Q: What chemical problem does this site on the phage gp6-like head-tail connector protein pose?

A: It mixes greasy side chains, which favor burial, with polar loops and backbone groups, which need hydrogen-bond partners once water is displaced. The structures and binding effects here are model predictions, so experiments might show otherwise.

Q: Here is the target: MAYATVEDLLHEMGMPAEDADEDTLQEKLDAAQDIIDRVTARAFEATADETRLIDCTPDMVNGRTLHIPYDLCQITTILNGDGVAVTADEYVTEPRLRTVSGGVSSLPAVRNAYPWYAITLKTSSGKAWTYDTDPEEAISITGRFAYSTTAPAAIKNACIRLADWLYQQRNDLRDRQESGVSEDGILLLMSDLPNDIQARLIPFVRV

And the starting helical minibinder, our first baseline: GLEDLLQKAREIFKIIRKVMSPEEAIPTARRIMAQMSFMMRRLAESGELSAEDFEEYKEFKEEYQEFRKELQEEMEEQ

This is the structural model for those sequences.
């Protein structure tokens, strides 16, 4: 469980721990997280480095700028398509407002900045995005691929409230003895969520 | 394509208008426009935009300016 805990949810619900079915509550938290990620087109936690491969093709590379088709909030290693490392002093991220000093690891000092969507090689590096044999999957980035490494408070709060809503909606349906209302397998849209949850999530939507 | 991007942005603005106060809506819409501006620059640099596409984006920007003006007026009336 990444954005919120069962303890957080119990507190929101006012439910005593002794009455809790923790497996069911965890299921609602997991569902809430999945819904949030899907409706925002983002992930709000990255607890470990991942390696992702990017094509060195004209739709990704424009001059010295490489488009990153994922949220990227931390960089550990960049390998160009020729296998040569691109060191931190050889590039800047886009947006540049997040880099107060070249070559330093990202710091949380500017939390209002968007995640990185591109990496631009400095002219002084003398480097270009390239590949040896095939451009497909030629460039390798190892780092954290999310909006942020840990969920912002607004996302954590939205997750808790959405999990509570999912739990109560199920109980309401059983109390009313109706059937045929949306199942877990039916994709909820942003507009299907309570207005207060929509308001909390919409600033984080990836277009 | 650009048409899909603009359609998504317009849907987001409808939600913003529905669920947010003017004080919250203005900075939120600005964040959306920043993303749109980046995507437009990328598409323009790749040669993927027609003259019609630029005209459609101009119309969309005019829609955004009217949306922002309306929110500003509501905020000042409060």
């Amino acid at each position: 469980m990444a954005y919120a805990t069962v303890e957080d949810l119990l507190h929101e619900m006012g439910m005593p721990a002794e009455d809790a079915d923790e497996d069911t509550l965890q299921e609602k938290l997991d569902a809430a997280q999945d819904i949030i990620d899907r409706v925002t087109a983002r992930a709000f936690e990255a607890t470990a480095d991942e390696t992702r491969l990017i094509d060195c093709t004209p739709d990704m590379v424009n001059g010295r700028t490489l488009h990153i088709p994922y949220d990227l909030c931390q960089i550990t290693t960049i390998l160009n398509g020729d296998g040569v490392a691109v060191t931190a002093d050889e590039y800047v991220t886009e947006p540049r407002l997040r880099t107060v000093s070249g070559g330093v690891s990202s710091l949380p000092a500017v939390r209002n900045a968007y995640p990185w969507y591109a990496i631009t090689l400095k002219t002084s590096s003398g480097k270009a995005w390239t590949y040896d044999t095939d451009p497909e999957e030629a460039i390798s980035i190892t780092g954290r691929f999310a909006y942020s490494t840990t969920a912002p408070a607004a996302i954590k709060n939205a997750c808790i409230r959405l999990a509570d809503w999912l739990y109560q909606q199920r109980n309401d349906l059983r109390d009313r003895q109706e059937s045929g209302v949306s199942e877990d397998g039916i994709l909820l849209l942003m507009s299907d969520l309570p207005n207060d949850i929509q308001a909390r999530l919409i600033p984080f939507v990836r277009v | 394509g650009l048409e899909d991007l603009l359609q998504k942005a317009r849907e987001i603005f409808k939600i913003i208008r529905k669920v947010m106060s003017p004080e919250e809506a203005i900075p939120t819409a600005r964040r959306i426009m920043a993303q749109m501006s980046f995507m437009m620059r990328r598409l323009a640099e790749s040669g993927e935009l027609s003259a019609e596409d630029f005209e459609e984006y101009k119309e969309f920007k005019e829609e955004y300016q009217e949306f922002r003006k309306e929110l500003q007026e509501e905020m000042e009336e409060q």

Would you expect methionine in place of binder Lys8, lysine in place of Arg42 and glutamine in place of Glu45 to loosen its hold? Respectively, the originals hydrogen-bond to the target's Arg206 backbone, Asp59 backbone and Asn62.

A: Yes, the predicted hold loosens greatly. All those bonds disappear, although Lys42 and Gln45 still touch the target. Losing polar anchors at both ends of the interface probably explains it.

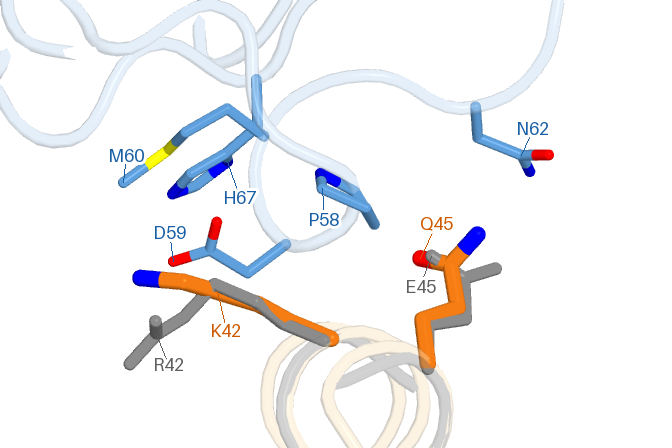
Lysine in place of Arg42 and glutamine in place of Glu45 near Asp59, Asn62 and His67, with old side chains gray, new ones orange and target residues blue. Here and below, any dashes link polar atoms that lie close in one sampled model; the discussion ignores those that don't recur across predictions.

Q: Say what asparagine in place of Ile16 and glutamine in place of Lys18 do to the interaction. Ile16 rests on target Ile202, while Lys18 grazes Ser191, Asn195 and Gln198.

A: They loosen the modelled interaction sharply, and the binder sits differently. Neither newcomer keeps a steady contact. Polar asparagine is probably a poor partner for greasy Ile202.

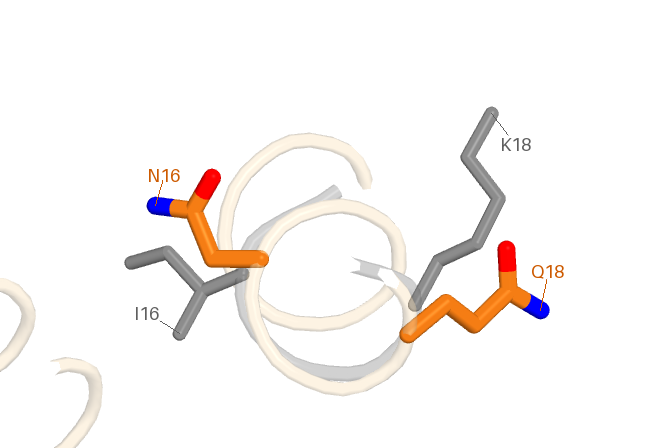
Asparagine in place of Ile16 and glutamine in place of Lys18.

Q: Against the baseline, does binding improve with histidine in place of Val19 and tryptophan in place of Gln35? Val19 meets target Asn195, Gln198 and Ala199; Gln35 hydrogen-bonds to the backbone of Val205 and Val207.

A: No, predicted binding declines steeply, and no reliable placement emerges. Both rings may crowd the interface, and tryptophan cannot reproduce an amide's hydrogen bonding.

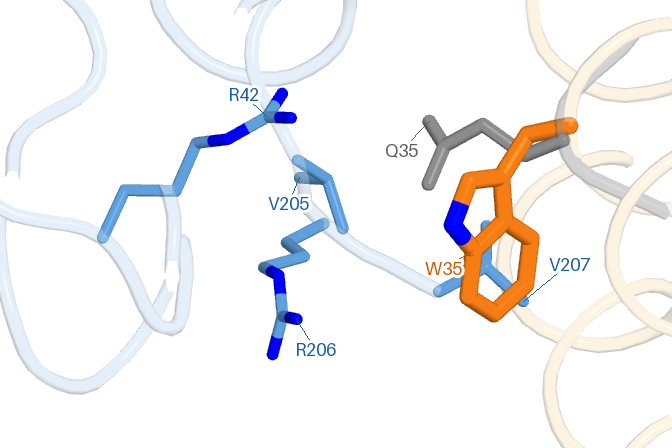
Tryptophan in place of Gln35 near target Val205, Arg206 and Val207.

Q: With phenylalanine in place of both Ile12 and Gln35, and methionine in place of Phe38, does the binder hold differently? Ile12 contacts target Ile202 and Val205; Phe38 contacts His67 and Tyr117.

A: Yes, it is predicted to lose much of its hold, leaving its position uncertain. Phenylalanine cannot supply Gln35's backbone bonds, though the other substitutions may also contribute.

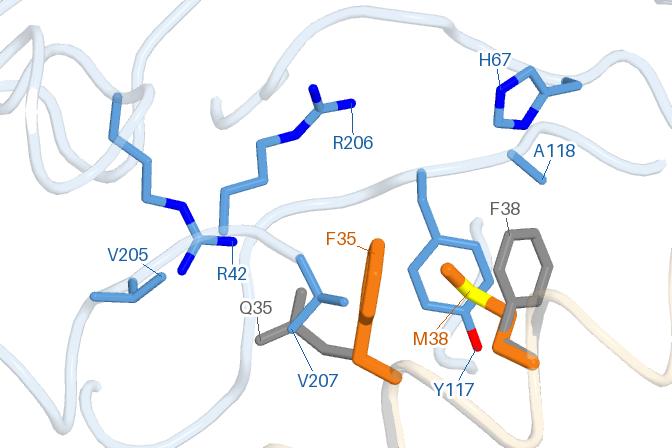
Phenylalanine in place of Gln35 and methionine in place of Phe38 near target His67, Tyr117 and Val207.

Q: Characterise the outcome of alanine in place of Val19, arginine in place of Phe38 and methionine in place of Glu45, Asn62's partner.

A: Impaired binding, by prediction. Ala19 reaches only target Ala199, Arg38 keeps Tyr117 but not His67, and Met45 touches Asn62 without bonding. These losses apparently outweigh a new hydrogen bond from binder Arg31 to target Tyr114.

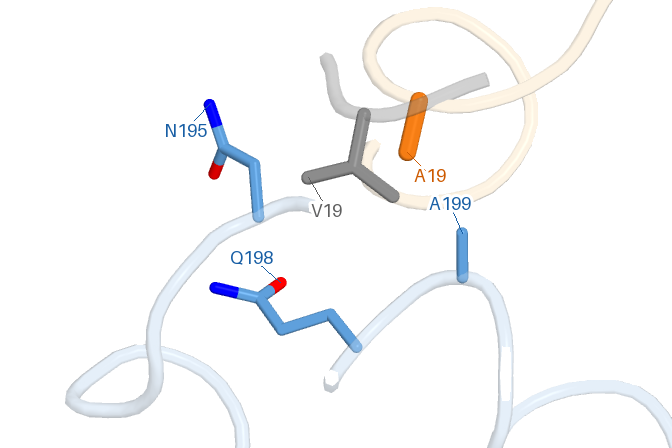
Alanine in place of Val19 beside target Asn195, Gln198 and Ala199.

Q: What do leucine in place of Ile15, valine in place of Ile32 and isoleucine in place of Gln35 do to the complex's strength? Ile15 touches target Met190 and Ile202; Ile32 touches Val207.

A: They weaken the computed complex severely, with no dependable binding arrangement. Two substitutions are conservative, so suspicion falls on the loss of Gln35's amide.

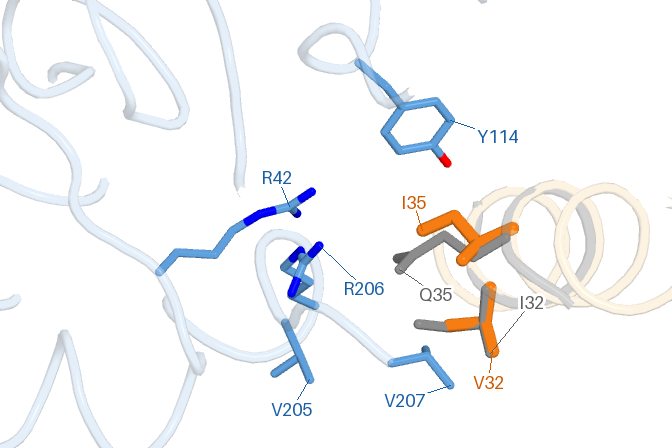
Isoleucine in place of Gln35 and valine in place of Ile32 near target Val205 and Val207.

Q: Would you expect phenylalanine in place of Leu5, tyrosine in place of Arg31 and glutamine in place of Glu45 to loosen the hold? Leu5 leans on target Val207, Arg31 on Tyr114.

A: Yes, the modelled hold is far looser. Tyr31 reaches widely, including target Pro95, Leu97 and Tyr117, and bonds to Pro115's backbone. But the binder shifts: its Lys8, Ile15 and Ile16 lose Arg206, Met190 and Ile202 respectively, and Gln45 no longer bonds to Asn62. The new contacts seem poor compensation.

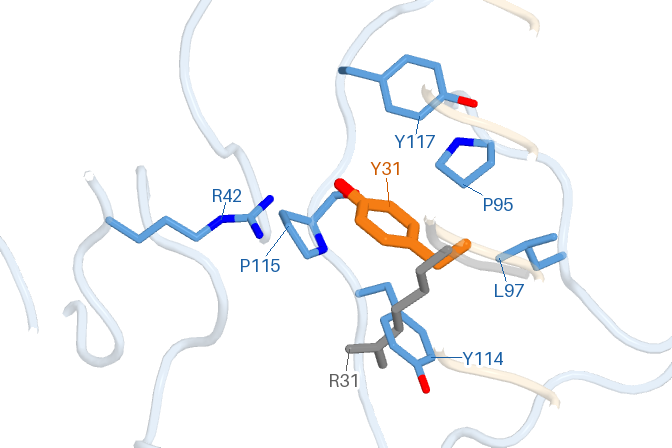
Tyrosine in place of Arg31 among target Pro95, Leu97, Tyr114, Pro115 and Tyr117.

Q: Say what glutamate in place of Leu5, isoleucine in place of Val19 and tyrosine in place of Arg31 do to the interaction.

A: They loosen the predicted interaction markedly. Without a trustworthy structure the cause is unclear, though Tyr31 is shared with the previous variant.

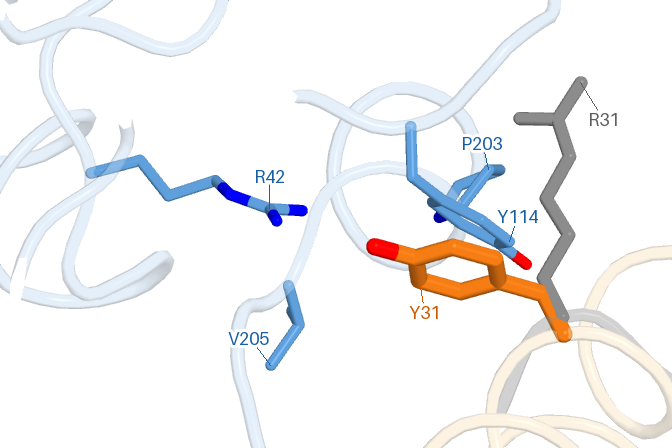
Tyrosine in place of Arg31 near target Tyr114, Pro203 and Val205.

Q: Does binding improve with alanine in place of Ile16 and methionine in place of Arg42? The originals touch target Ile202 and the Asp59–His67 region, respectively.

A: No, computed binding declines greatly. Ala16 hardly reaches Ile202, and Met42 trades the Asp59 bond for one from its own backbone to Asn62. Binder Gln35 also loses its backbone bonds, suggesting that the disturbance spreads.

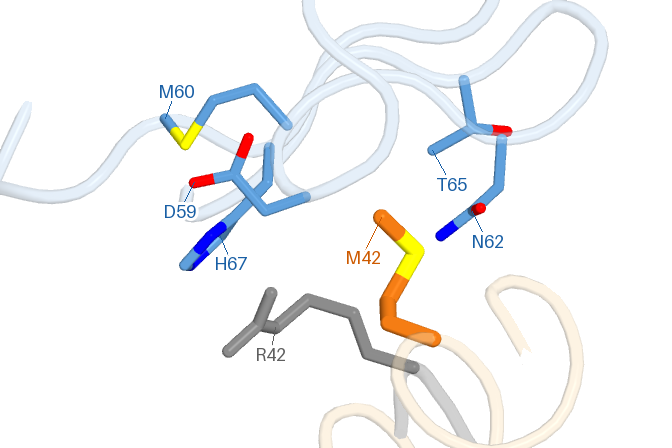
Methionine in place of Arg42 near target Asp59, Asn62 and His67.

Q: With histidine in place of Glu45 and arginine in place of Glu48, does the binder hold differently? Glu45 bonds to target Asn62; Glu48, in a loop, has no steady partner.

A: Yes, it is predicted to hold better. His45 stays against Asn62 and hydrogen-bonds to Val61's backbone, while Arg48 forms a salt bridge with Asp59. Trading negative charges for a donor and a positive charge plausibly suits this acidic loop. Both substitutions enter the baseline.

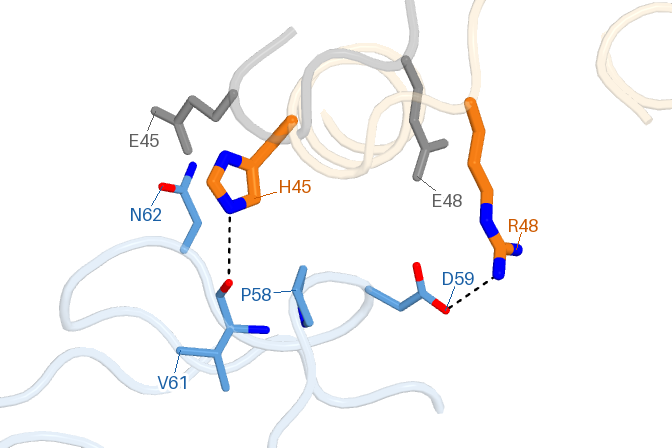
Histidine in place of Glu45 and arginine in place of Glu48 beside target Asp59, Val61 and Asn62.

Q: Characterise arginine in place of both Leu5 and Phe38, with leucine in place of Phe67. Leu5 touches target Val207, Phe38 touches His67 and Tyr117, and binder Phe67 makes no steady target contact.

A: Improved binding, as modelled, so all three carry forward. Arg5 adds a hydrogen bond to Val207's backbone, Arg38 lies against Tyr117, and Leu67 stays off the interface. Binder Met36 and Ser46 gain contacts with Val207 and Pro58. Credit cannot be assigned, especially as Arg38 also appears in an earlier, weaker variant.

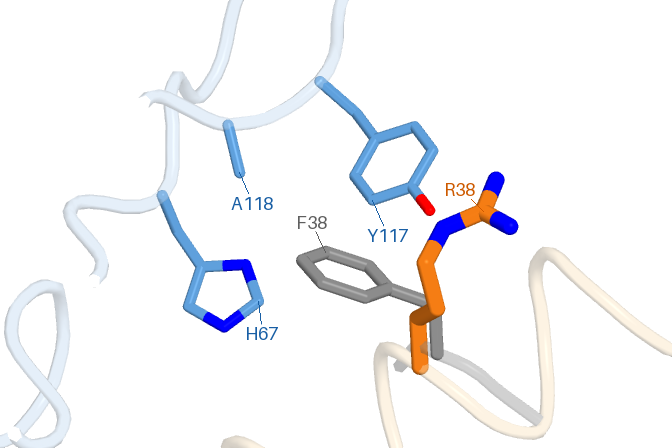
Arginine in place of Phe38 near target His67, Tyr117 and Ala118.

Q: What do leucine in place of Ile12 and isoleucine in place of Thr28 do to the complex's strength? Both originals touch target Ile202, and Ile12 also meets Val205.

A: They weaken the predicted complex, so the baseline stays. Leu12 keeps its partners and Ile28 adds Pro203, but binder Gln35 loses its bond to Val205. Altered packing may nudge that amide out of line.

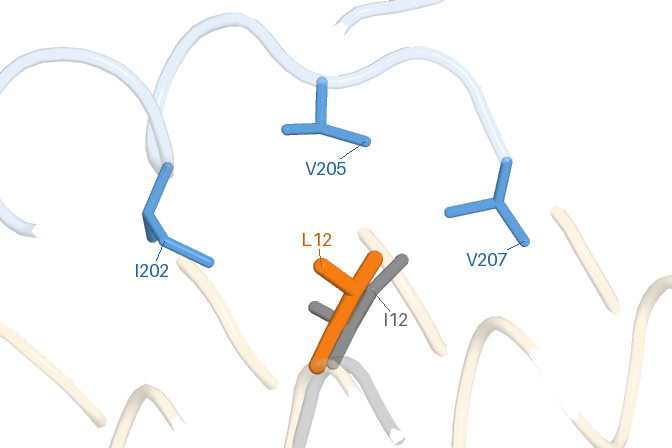
Leucine in place of Ile12 beside target Ile202, Val205 and Val207.

Q: Would you expect methionine in place of Ile15 and glutamine in place of Arg31 to loosen the hold? Ile15 spans target Met190 and Ile202; Arg31 bonds to Tyr114.

A: No, the computed hold is about unchanged, and the baseline stands. Met15 keeps only Met190, while Gln31 bonds to Pro203's backbone instead, perhaps offsetting the losses.

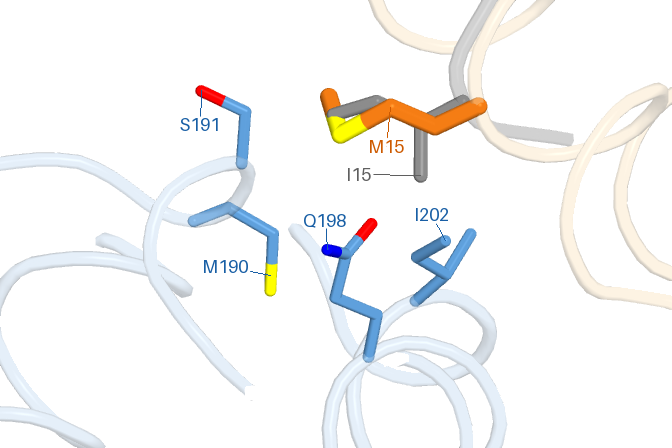
Methionine in place of Ile15 near target Met190, Gln198 and Ile202.

Q: Say what proline in place of Ala9, which grazes target Val207, and threonine in place of Arg31 do to the interaction.

A: Nothing notable; the predicted interaction holds, and neither is adopted. Both lack steady contacts, and binder Arg5 leaves Val207. The Tyr114 contact therefore looks dispensable. The contacts do not explain why helix-straining proline is tolerated.

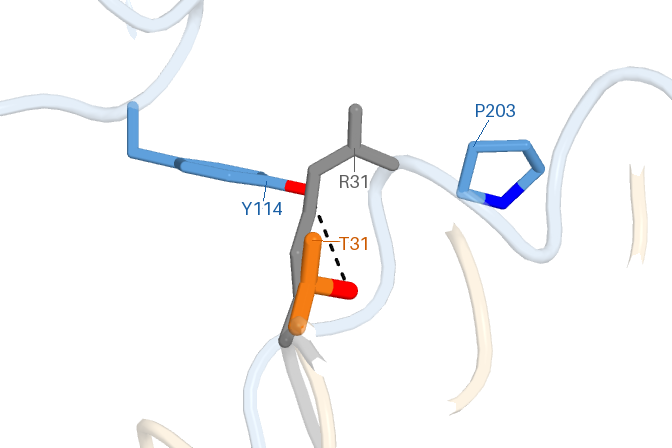
Threonine in place of Arg31 near target Tyr114 and Pro203.

Q: Does binding improve with isoleucine in place of Ala9 and tyrosine in place of Gln35, the backbone partner of target Val205 and Val207?

A: No, predicted binding falls a long way. Ile9 finds no steady partner, Tyr35 touches Val207 without bonding, and binder Arg5 and Lys8 lose their backbone bonds too. The ring probably disrupts the network around the target's tail.

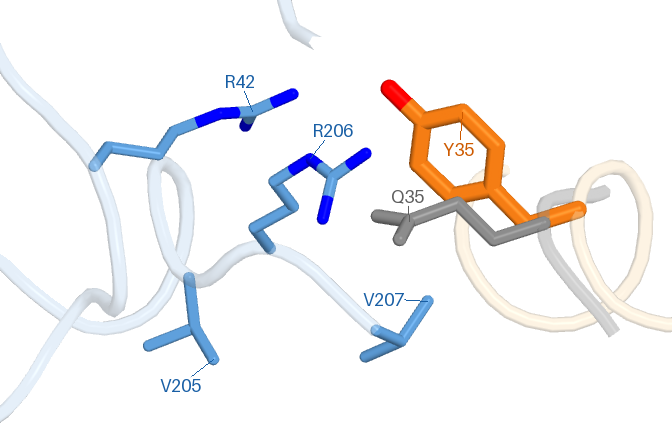
Tyrosine in place of Gln35 beside target Val205, Arg206 and Val207.

Q: With leucine in place of Arg5, which bonds to target Val207, and valine in place of Ala9, does the binder hold differently?

A: Not really; the modelled hold is much as before. Both merely brush Val207, and binder Lys8 loses its Arg206 bond. The bonds from Arg5 and Lys8 therefore seem less important than those from Gln35.

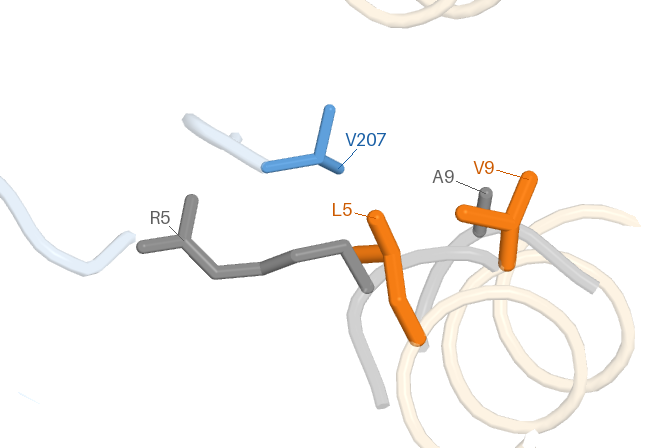
Leucine in place of Arg5 and valine in place of Ala9 near target Val207.

Q: Which design comes out best overall?

A: The baseline carrying Arg5, Arg38, His45, Arg48 and Leu67, with a confidently modelled interface and far better predicted binding than the start: GLEDRLQKAREIFKIIRKVMSPEEAIPTARRIMAQMSRMMRRLAHSGRLSAEDFEEYKEFKEEYQELRKELQEEMEEQ

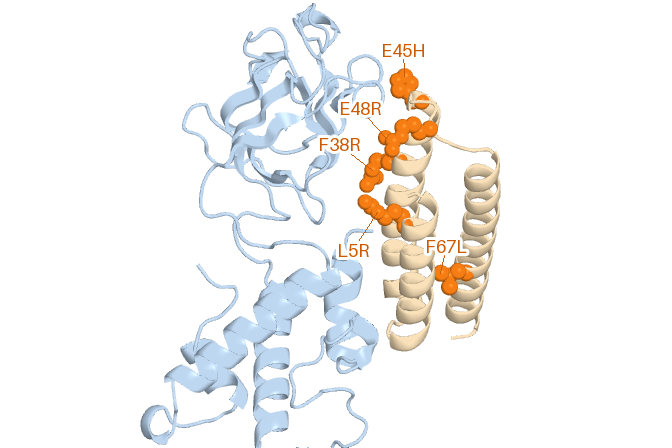
The final complex, with the target pale blue, the binder pale orange and side chains that differ from the start as orange spheres.

Q: What does this target want from a binder?

A: The predictions favor aliphatic side chains at binder positions 12, 15, 16 and 19, covering target Ile202 and its neighbors, and Gln35 bonding to the backbone of Val205 and Val207. At the target's Asp59–Asn62 loop, they favor binder Arg42, His45 and Arg48. Positions 5, 9 and 31 appear more forgiving.

They disfavor rings or hydrophobic residues at 35, small or polar residues at 16, replacing Arg42, and tyrosine at 31. Because substitutions always come in groups here, each preference remains an inference.